Researcher: The target is Pvc16 N-terminal domain-containing protein, from Pseudomonadota: MAGLAAIHQAGESVVQLLRARRDLMAEQDVLGPVPAGLDISQVGTARLTSAQPPNAGLTICCYSVTRSEQPVARLPAREKADRVSIAVELGYLVVPWASSAAEEHGVLAWAMLELSRYSLLDRSLLAGDAWERDETLQIVPESLATDDLFRIWSALQLRYRLSATFRARVIRLSYGRPETGPPVVATRFGFADADPLTEGTP

The starting nanobody, numbered sequentially along its chain, is: DVQLQASGGGSVQAGGSLRLSCVASQNISIFNIVGWYRQVPGSQRERVALIYDDDPKYAGSVEGRFTISRDNAKNSIYLQMNNLKPEDSAVYYCRAAALGSYWGQGTQVTVSS

The two are predicted to dock like this:
């Protein structure tokens, strides 16, 4: 079961994947039209166009979180009665930014090919500490009708830009029973000091 | 964790040929960049050849003489080195990369004049 940060960390996992691939392909001089310094980041819907990269860039934006009806492939270990859990799927926009059409098209094509190559992210590829050891994230190409893509941009009150979409499946979110205030000792002991999983987090 | 084992090095006279092999402990089809590098003592490791997906690329000093290939069914990467020159003498390392990189331990190639 993934922790509360997992929705954000799913997008960060995709960003880290693309950054690692950009850096390796630049080192090997095989990026073609994609700039070696491509700025890759995740942004929220409120910042999609106002956080435009100053140079060539690619932004990933989670535009939907929906309850999943996907059956659990296996039952988790007996879930404690006091845990709250839900399963969700995430929808993402992928937006290229460049000064020329050739770069814009190349950046988007590169991103879509890389996401197709890496359709399953296991724990070694998942960013952050919200994940259980055996959790995976499936990256699925999404074929939206053109009108649905335009409706996403219209709902954001933004002018349409060239973009693609993908889905991330399935995140089972859970957390323990709420407490009447954080235990001071537990908050100091339970976090990043003992777990350096955040190396490479943007 | 992936282990790469390089072999096929040895001593040859100038103009001779060698074929290097690199065997991976896991399926290498997941690596879309594979290559060979070489290093002489006191220098940095330099790229000799690579395959990006199906597209081979070569350093200028070896183009036309060396051929890189891969055989995914055998989990292997090869470097055919023809018309060897004394300046090709080095330790040759194979590499397989996708997100991280894995390196072989190296195999010595010595070309005498």
């Amino acid at each position: 079961m993934a922790g509360l940060a997992a929705i954000h960390q799913a997008g960060e996992s995709v960003v880290q994947l693309l950054r690692a691939r950009r850096d390796l392909m630049a080192e090997q001089d095989v990026l073609g039209p994609v700039p070696a310094g491509l700025d890759i980041s995740q942004v929220g819907t409120a910042r999609l166009t106002s956080a435009q990269p100053p140079n060539a860039g690619l932004t990933i934006c989670c535009y939907s979180v929906t309850r999943s009806e996907q059956p659990v492939a296996r039952l988790p270990a007996r879930e404690k009665a006091d845990r709250v859990s839900i399963a969700v799927e995430l929808g993402y926009l992928v937006v290229p930014w460049a000064s020329s059409a050739a770069e814009e098209h190349g950046v988007l094509a590169w991103a879509m090919l890389e996401l197709s190559r890496y359709s399953l992210l296991d724990r070694s590829l998942l960013a952050g500490d919200a994940w259980e050891r055996d959790e995976t994230l499936q990256i699925v190409p999404e074929s939206l009708a053109t009108d649905d893509l335009f409706r996403i941009w219209s709902a954001l009150q933004l002018r349409y830009r060239l973009s693609a979409t993908f889905r991330a499946r399935v995140i089972r979110l859970s957390y323990g029973r709420p407490e009447t205030g954080p235990p001071v000792v537990a908050t100091r002991f339970g976090f990043a000091d003992a777990d350096p999983l955040t190396e490479g987090t943007p | 964790d992936v282990q790469l084992q390089a072999s096929g090095g040895g001593s040859v006279q100038a103009g001779g040929s060698l074929r290097l092999s690199c065997v991976a402990s896991q399926n290498i089809s997941i690596f879309n960049i594979v290559g060979w590098y070489r290093q002489v003592p006191g220098s940095q490791r330099e790229r000799v050849a690579l395959i990006y997906d199906d597209d081979p690329k070569y350093a200028g000093s070896v183009e036309g003489r060396f051929t890189i290939s891969r055989d995914n069914a055998k989990n292997s990467i090869y470097l055919q080195m023809n018309n060897l020159k004394p300046e090709d003498s080095a330790v040759y390392y194979c590499r397989a990369a996708a997100l991280g990189s894995y390196w072989g331990q190296g195999t010595q190639v010595t070309v005498s004049s």

Modeller: All structures and effects on binding here are computed estimates, untested by experiment.

Researcher: The first round is Y52D, in the binder's CDR2. Does the variant still hold onto the target as well as before?

Modeller: Yes, about as well in the prediction. Y52 packs against target M25 and V30. The shorter, charged aspartate keeps only V30, and the binder shifts position. The contacts don't explain why losing M25 is tolerated. The starting design remains the current lead.

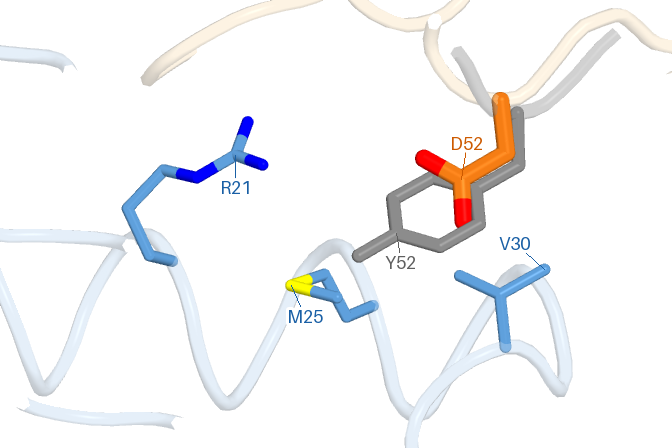
Y52D near target R21, M25 and V30, with the old side chain gray, the new one orange and target residues blue. Only one of the repeated predictions is pictured each time, with dashes for its possible hydrogen bonds; some don't hold up in repeat predictions, and the text doesn't count them.

Researcher: Does binding survive I33L, in CDR1, intact?

Modeller: No, it is predicted to weaken, so we keep I33. It rests against L24 and Q28 on a target helix, while the leucine variant has no reliable placement. Leucine is just as hydrophobic but branches farther from the backbone, so shape may matter here.

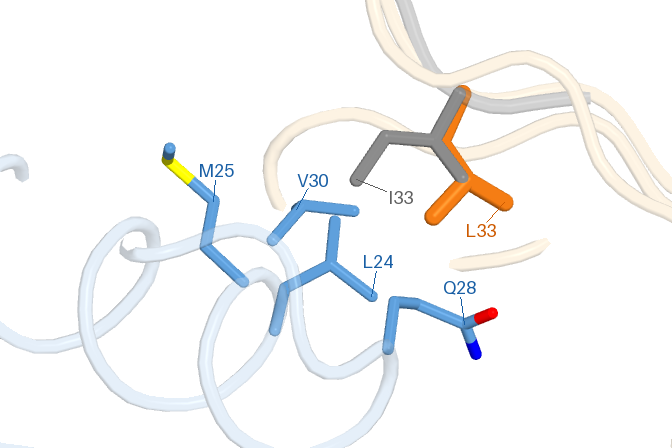
I33L overlaid on the earlier pose, near target L24, M25, Q28 and V30.

Researcher: Briefly: I33L together with Y52G, and binding?

Modeller: The pair impairs predicted binding and is dropped. Glycine removes the ring lying against target M25 and V30, and the complex becomes uncertain. Since I33L is unfavorable alone, we can't assign glycine's share.

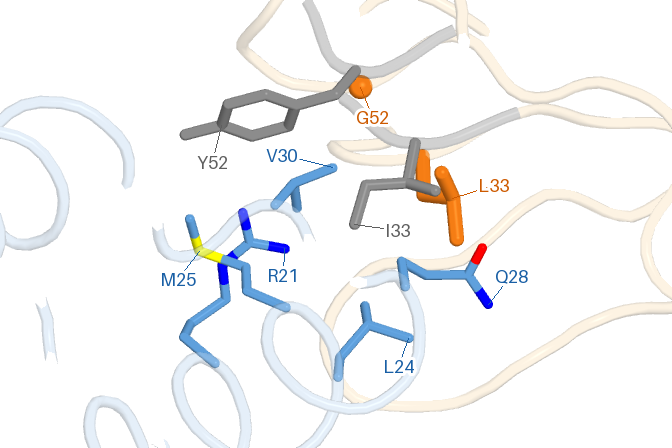
I33L and Y52G overlaid on the earlier pose, near target L24, M25, Q28 and V30.

Researcher: Relative to the current lead, is D53K, in CDR2, a tighter or a looser binder?

Modeller: Far looser, by prediction, so D53 stays. It forms a salt bridge with target R117. Lysine would bring a positive charge toward that arginine, and repulsion may be why no convincing binding arrangement emerges.

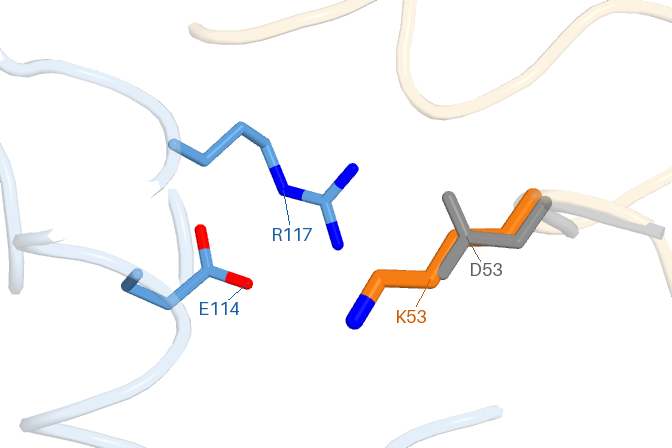
D53K overlaid on the earlier pose, near target E114 and R117.

Researcher: Choose one label for N32S with I33R, both in CDR1: beneficial, detrimental or neutral.

Modeller: Strongly detrimental in the model, and neither is kept. N32 hydrogen-bonds to target R21 and leans on R117. Serine may be too short for that, while arginine at 33 puts a long, charged chain where isoleucine meets target L24. The variant can't be placed reliably, and either change could be responsible.

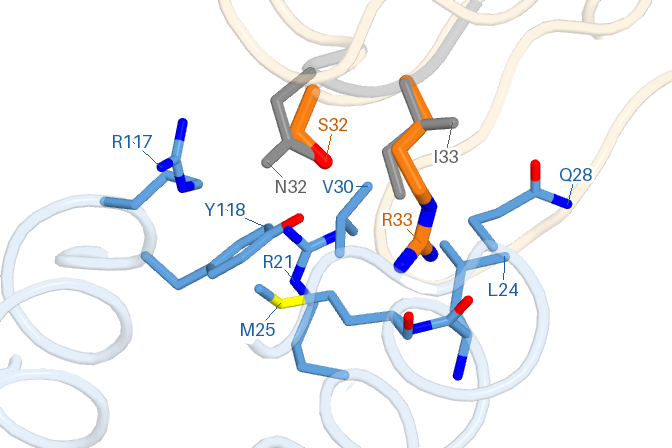
N32S and I33R overlaid on the earlier pose, near target R21, L24, Q28 and R117.

Researcher: With Y52R, does the binder hold on as well as before?

Modeller: No, it is expected to hold on far less well, so the current lead stands. The tyrosine's packing on target M25 and V30 gives way to an uncertain complex. Aspartate is tolerated in this design, so losing the ring isn't the whole explanation. Arginine's length or positive charge, near target R21, may be the trouble.

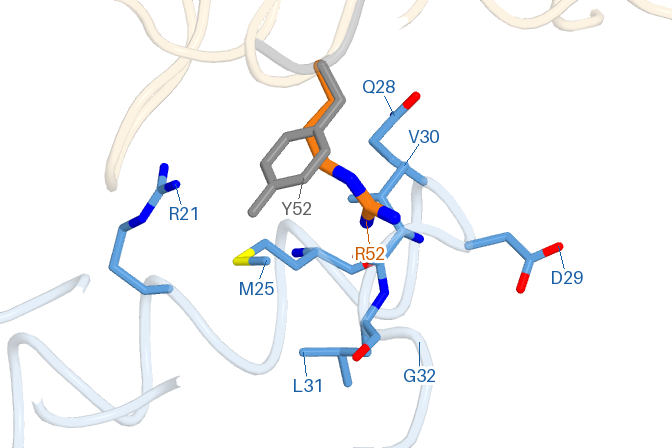
Y52R overlaid on the earlier pose, near target R21, M25 and V30.

Researcher: Does binding come through L99W, in CDR3, intact?

Modeller: No, computed binding weakens, and L99 stays. Leucine nestles among target L17, R21, Y118 and L125, a largely hydrophobic patch. With tryptophan there is no dependable pose, plausibly because its rigid double ring is too large for the space.

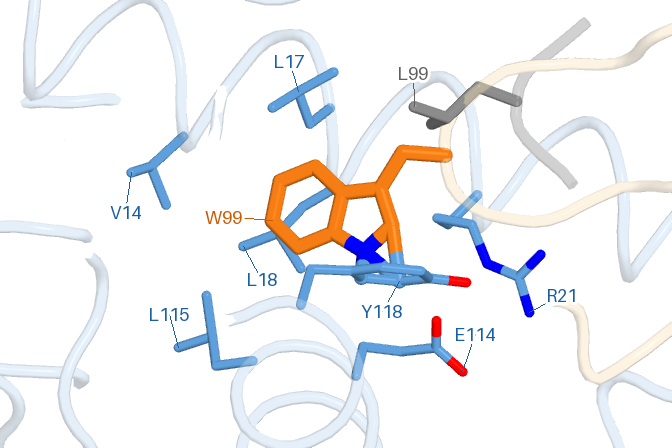
L99W near target L17, R21 and Y118.

Researcher: Briefly: A98Y, next door, and binding?

Modeller: Essentially no predicted effect, so alanine stays. Its hydrogen bond to target R21 comes from the backbone, and tyrosine preserves it while adding packing against target Y118. Meanwhile, binder K57 trades its contact with target V30 for a hydrogen bond to the backbone of D29. There seems to be room for a ring, but no net benefit.

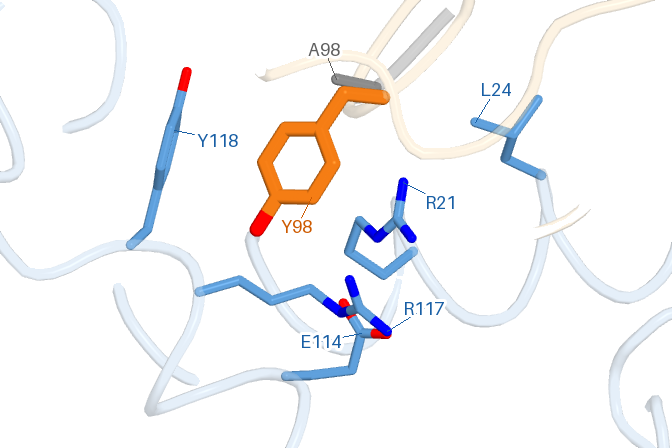
A98Y near target R21, R117 and Y118.

Researcher: Is A97P, also in CDR3, tighter or looser than the current lead?

Modeller: Looser in the prediction, and it is set aside. The small A97 sits against target L24, whereas the proline variant finds no convincing position. Proline restricts the backbone and removes its amide hydrogen, which could distort the loop that carries binder A98 and L99.

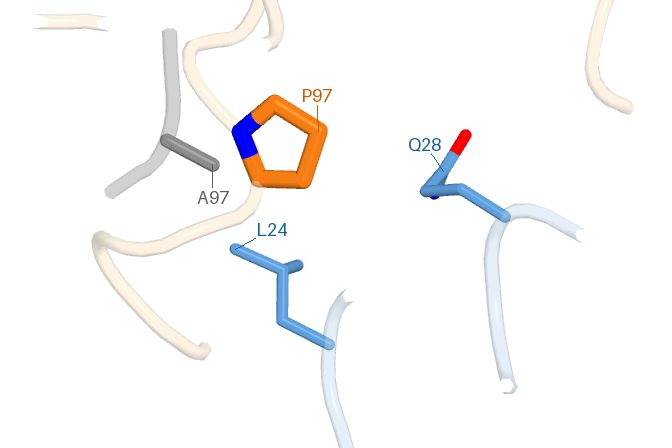
A97P overlaid on the earlier pose, near target L24 and Q28.

Researcher: Which label fits N32Y with R95T: beneficial, detrimental or neutral?

Modeller: Strongly detrimental, as modelled, so both are dropped. Tyrosine puts a bulky ring where N32 bonds to target R21, and threonine in CDR3 can't reproduce the salt bridge from R95 to target E27. The resulting complex is uncertain, and the two effects can't be separated.

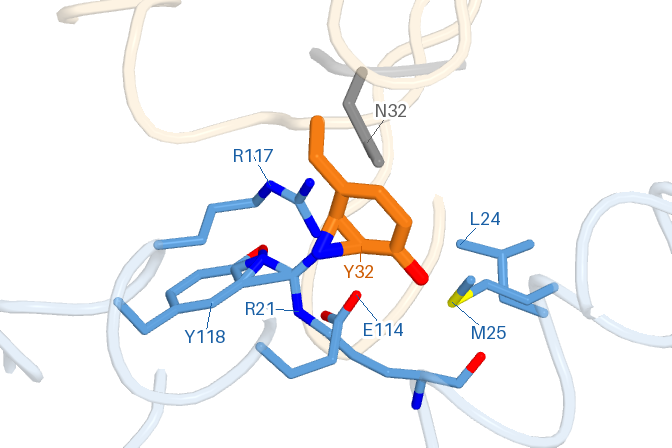
N32Y near target R21, R117 and Y118.

Researcher: Does N32D alone hold onto the target as well as before?

Modeller: Yes, and it is predicted to hold on better. Aspartate is nearly the same shape as asparagine and still packs against target R117, but it now forms salt bridges with both R21 and R117. That attraction apparently outweighs the like charge of target E114 nearby. This variant becomes the current lead.

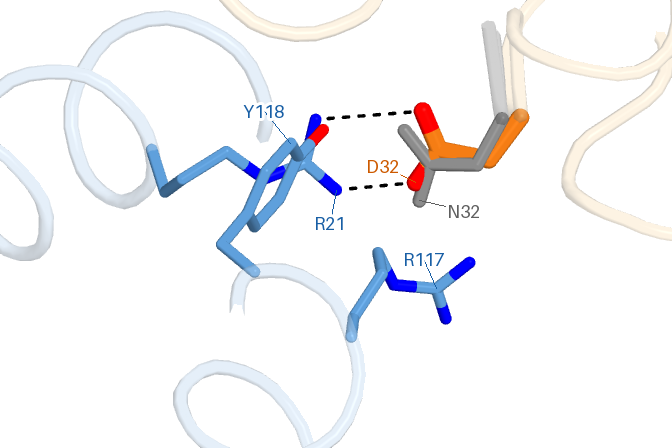
N32D near target R21, R117 and Y118.

Researcher: Does binding survive Y52F together with S101R intact?

Modeller: Yes, and predicted binding improves, so both join the current lead. Phenylalanine keeps the packing on target M25 and V30 without tyrosine's hydroxyl. In CDR3, S101 only grazes target L24, whereas arginine lies against it and reaches E27 for a salt bridge. The new contacts suggest a role for arginine, but this round can't divide the credit.

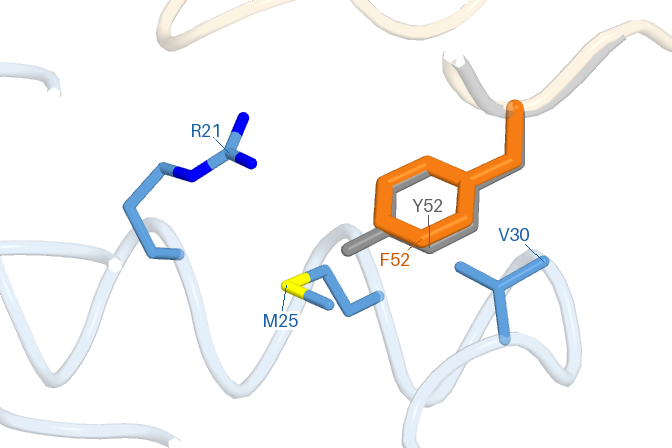
Y52F near target R21, M25 and V30, with the old binder overlaid on the new pose.

Researcher: Briefly: R95F and binding?

Modeller: It improves predicted binding and is carried forward. Position 95 gives up its salt bridge with target E27 and packs a ring against Q28. The binder shifts, and its framework R47 also comes to rest on Q28. With binder R101 already pairing with E27, position 95 may now be more useful for packing than for charge.

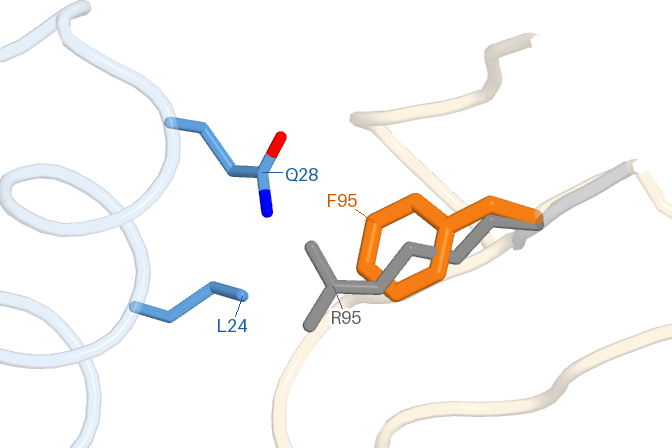
R95F near target L24 and Q28, with the old binder overlaid on the new pose.

Researcher: Is the variant with I28L, in CDR1, and D53T tighter or looser than the current lead?

Modeller: Neither; expected affinity is about the same, and we keep neither change. Binder position 28 makes no consistent target contact with either side chain. Threonine at 53 loses the salt bridge to target R117, with no evident cost to the pair.

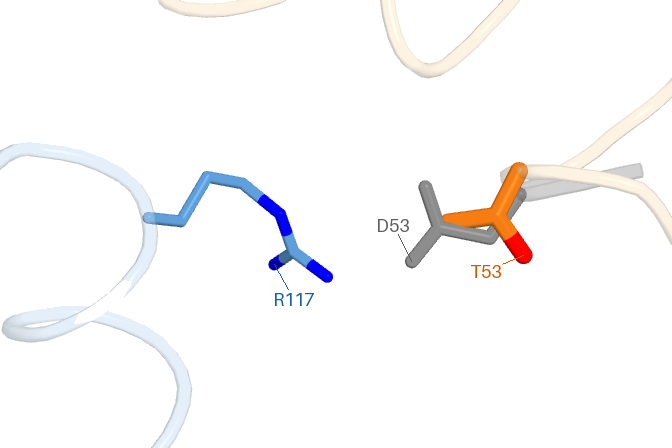
D53T near target R117, with the old binder overlaid on the new pose.

Researcher: Choose a label for R101S, which restores the original serine.

Modeller: Detrimental, by prediction, so R101 stays. Serine loses the salt bridge to target E27 and only brushes L24, and the binder moves. This isolates the arginine's value in the current lead, where binder R95 is no longer there to pair with E27.

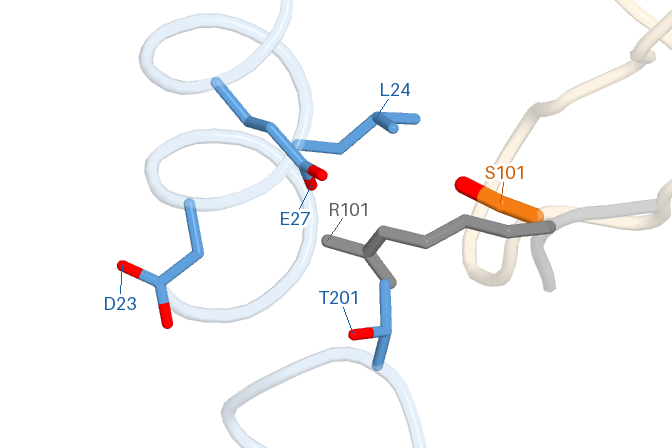
R101S near target D23, L24 and E27.

Researcher: Does D53T by itself hold on as well as before?

Modeller: Yes, about as well in the model, and the current lead is unchanged. Threonine hardly reaches target R117, so the salt bridge looks dispensable, perhaps because binder D32 also pairs with that arginine. Taken with D53K in the starting design, this suggests a neutral residue is acceptable where a positive one is not.

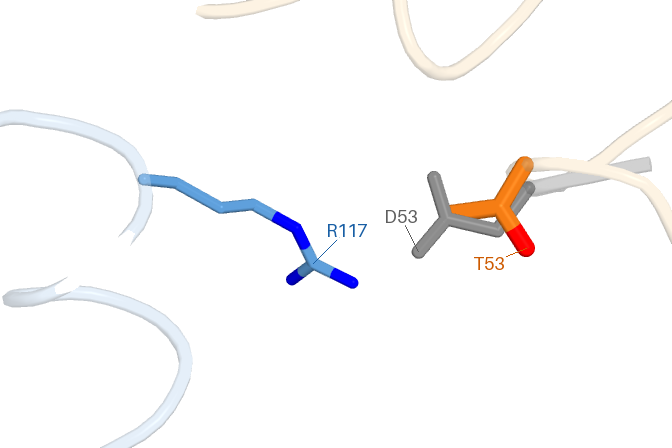
D53T near target R117, with the old binder overlaid on the new pose.

Researcher: Does binding survive F52D intact?

Modeller: No, it is predicted to weaken greatly, so F52 stays. Aspartate keeps target V30 but loses M25, and the pose shifts. Binder R47 loses its hydrogen bond to the backbone of target E27. Binder K57 settles against V30, giving up its salt bridge and backbone hydrogen bond with target D29. Aspartate is tolerated in the starting design, so the cost may come from disturbing this surrounding network in the current lead.

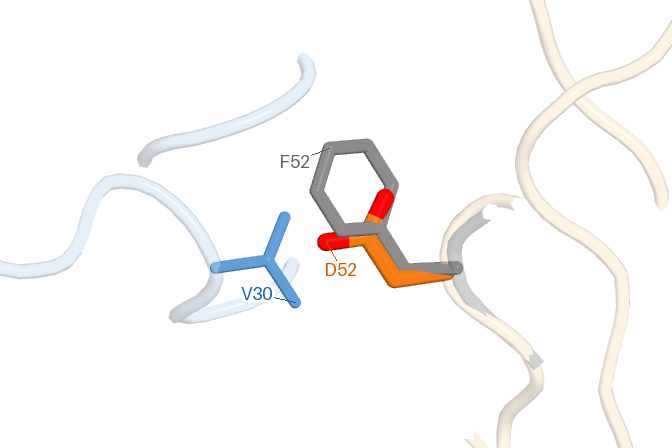
F52D near target V30.

Researcher: Briefly: G100K, in CDR3, and binding?

Modeller: No appreciable effect is predicted, so glycine stays. Neither residue makes lasting contact with the target, leaving the added charge without an evident partner. Binder R47 gains a hydrogen bond to target Q28, but the outcome is much the same.

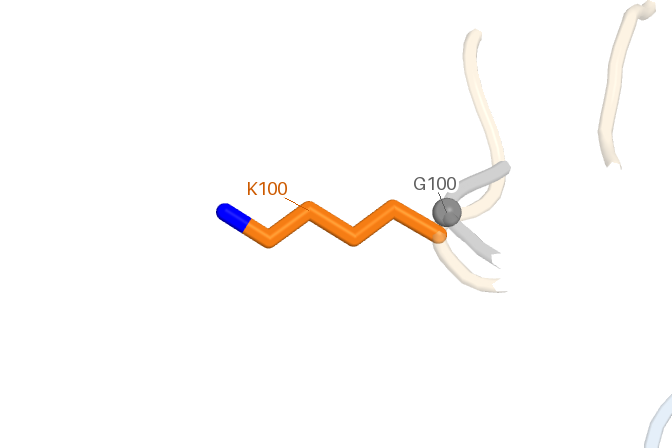
G100K, with no target residue close enough to be drawn.

Researcher: Which design is best overall?

Modeller: The one carrying N32D, Y52F, R95F and S101R. It is predicted to bind far better than the start, with a confidently modelled interface. Its sequence is: DVQLQASGGGSVQAGGSLRLSCVASQNISIFDIVGWYRQVPGSQRERVALIFDDDPKYAGSVEGRFTISRDNAKNSIYLQMNNLKPEDSAVYYCFAAALGRYWGQGTQVTVSS

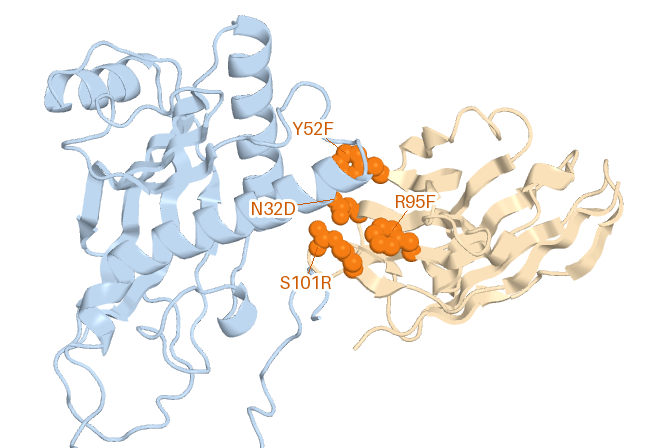
The final complex, with the target pale blue, the binder pale orange and side chains that differ from the start as orange spheres.

Researcher: What does this target want from a binder?

Modeller: The predictions favor close packing along the target helix bearing R21, L24 and Q28, with complementary charges alongside. On the binder, that means aspartate at 32 for target R21 and R117, and arginine at 101 for target L24 and E27. With that arginine present, phenylalanine at 95 is favored against target Q28.

For the remaining packing, they favor isoleucine at 33 against target L24 and Q28, an aromatic ring at 52 over M25 and V30, alanine at 97 against L24, and leucine at 99 among L17, R21, Y118 and L125. The backbone at binder 98 supplies hydrogen bonds to target R21 and Y118. Binder Y37, R47 and L50 surround target Q28, and binder K57 pairs with target D29, though none of these is varied here.

Binder positions 98 and 100 look tolerant, as does 53 if it isn't positive. The predictions argue against leucine at 33, arginine at 52, lysine at 53, proline at 97 and tryptophan at 99. In the final design they also disfavor serine at 101 and aspartate at 52, so a change tolerated in one design needs checking again in the next.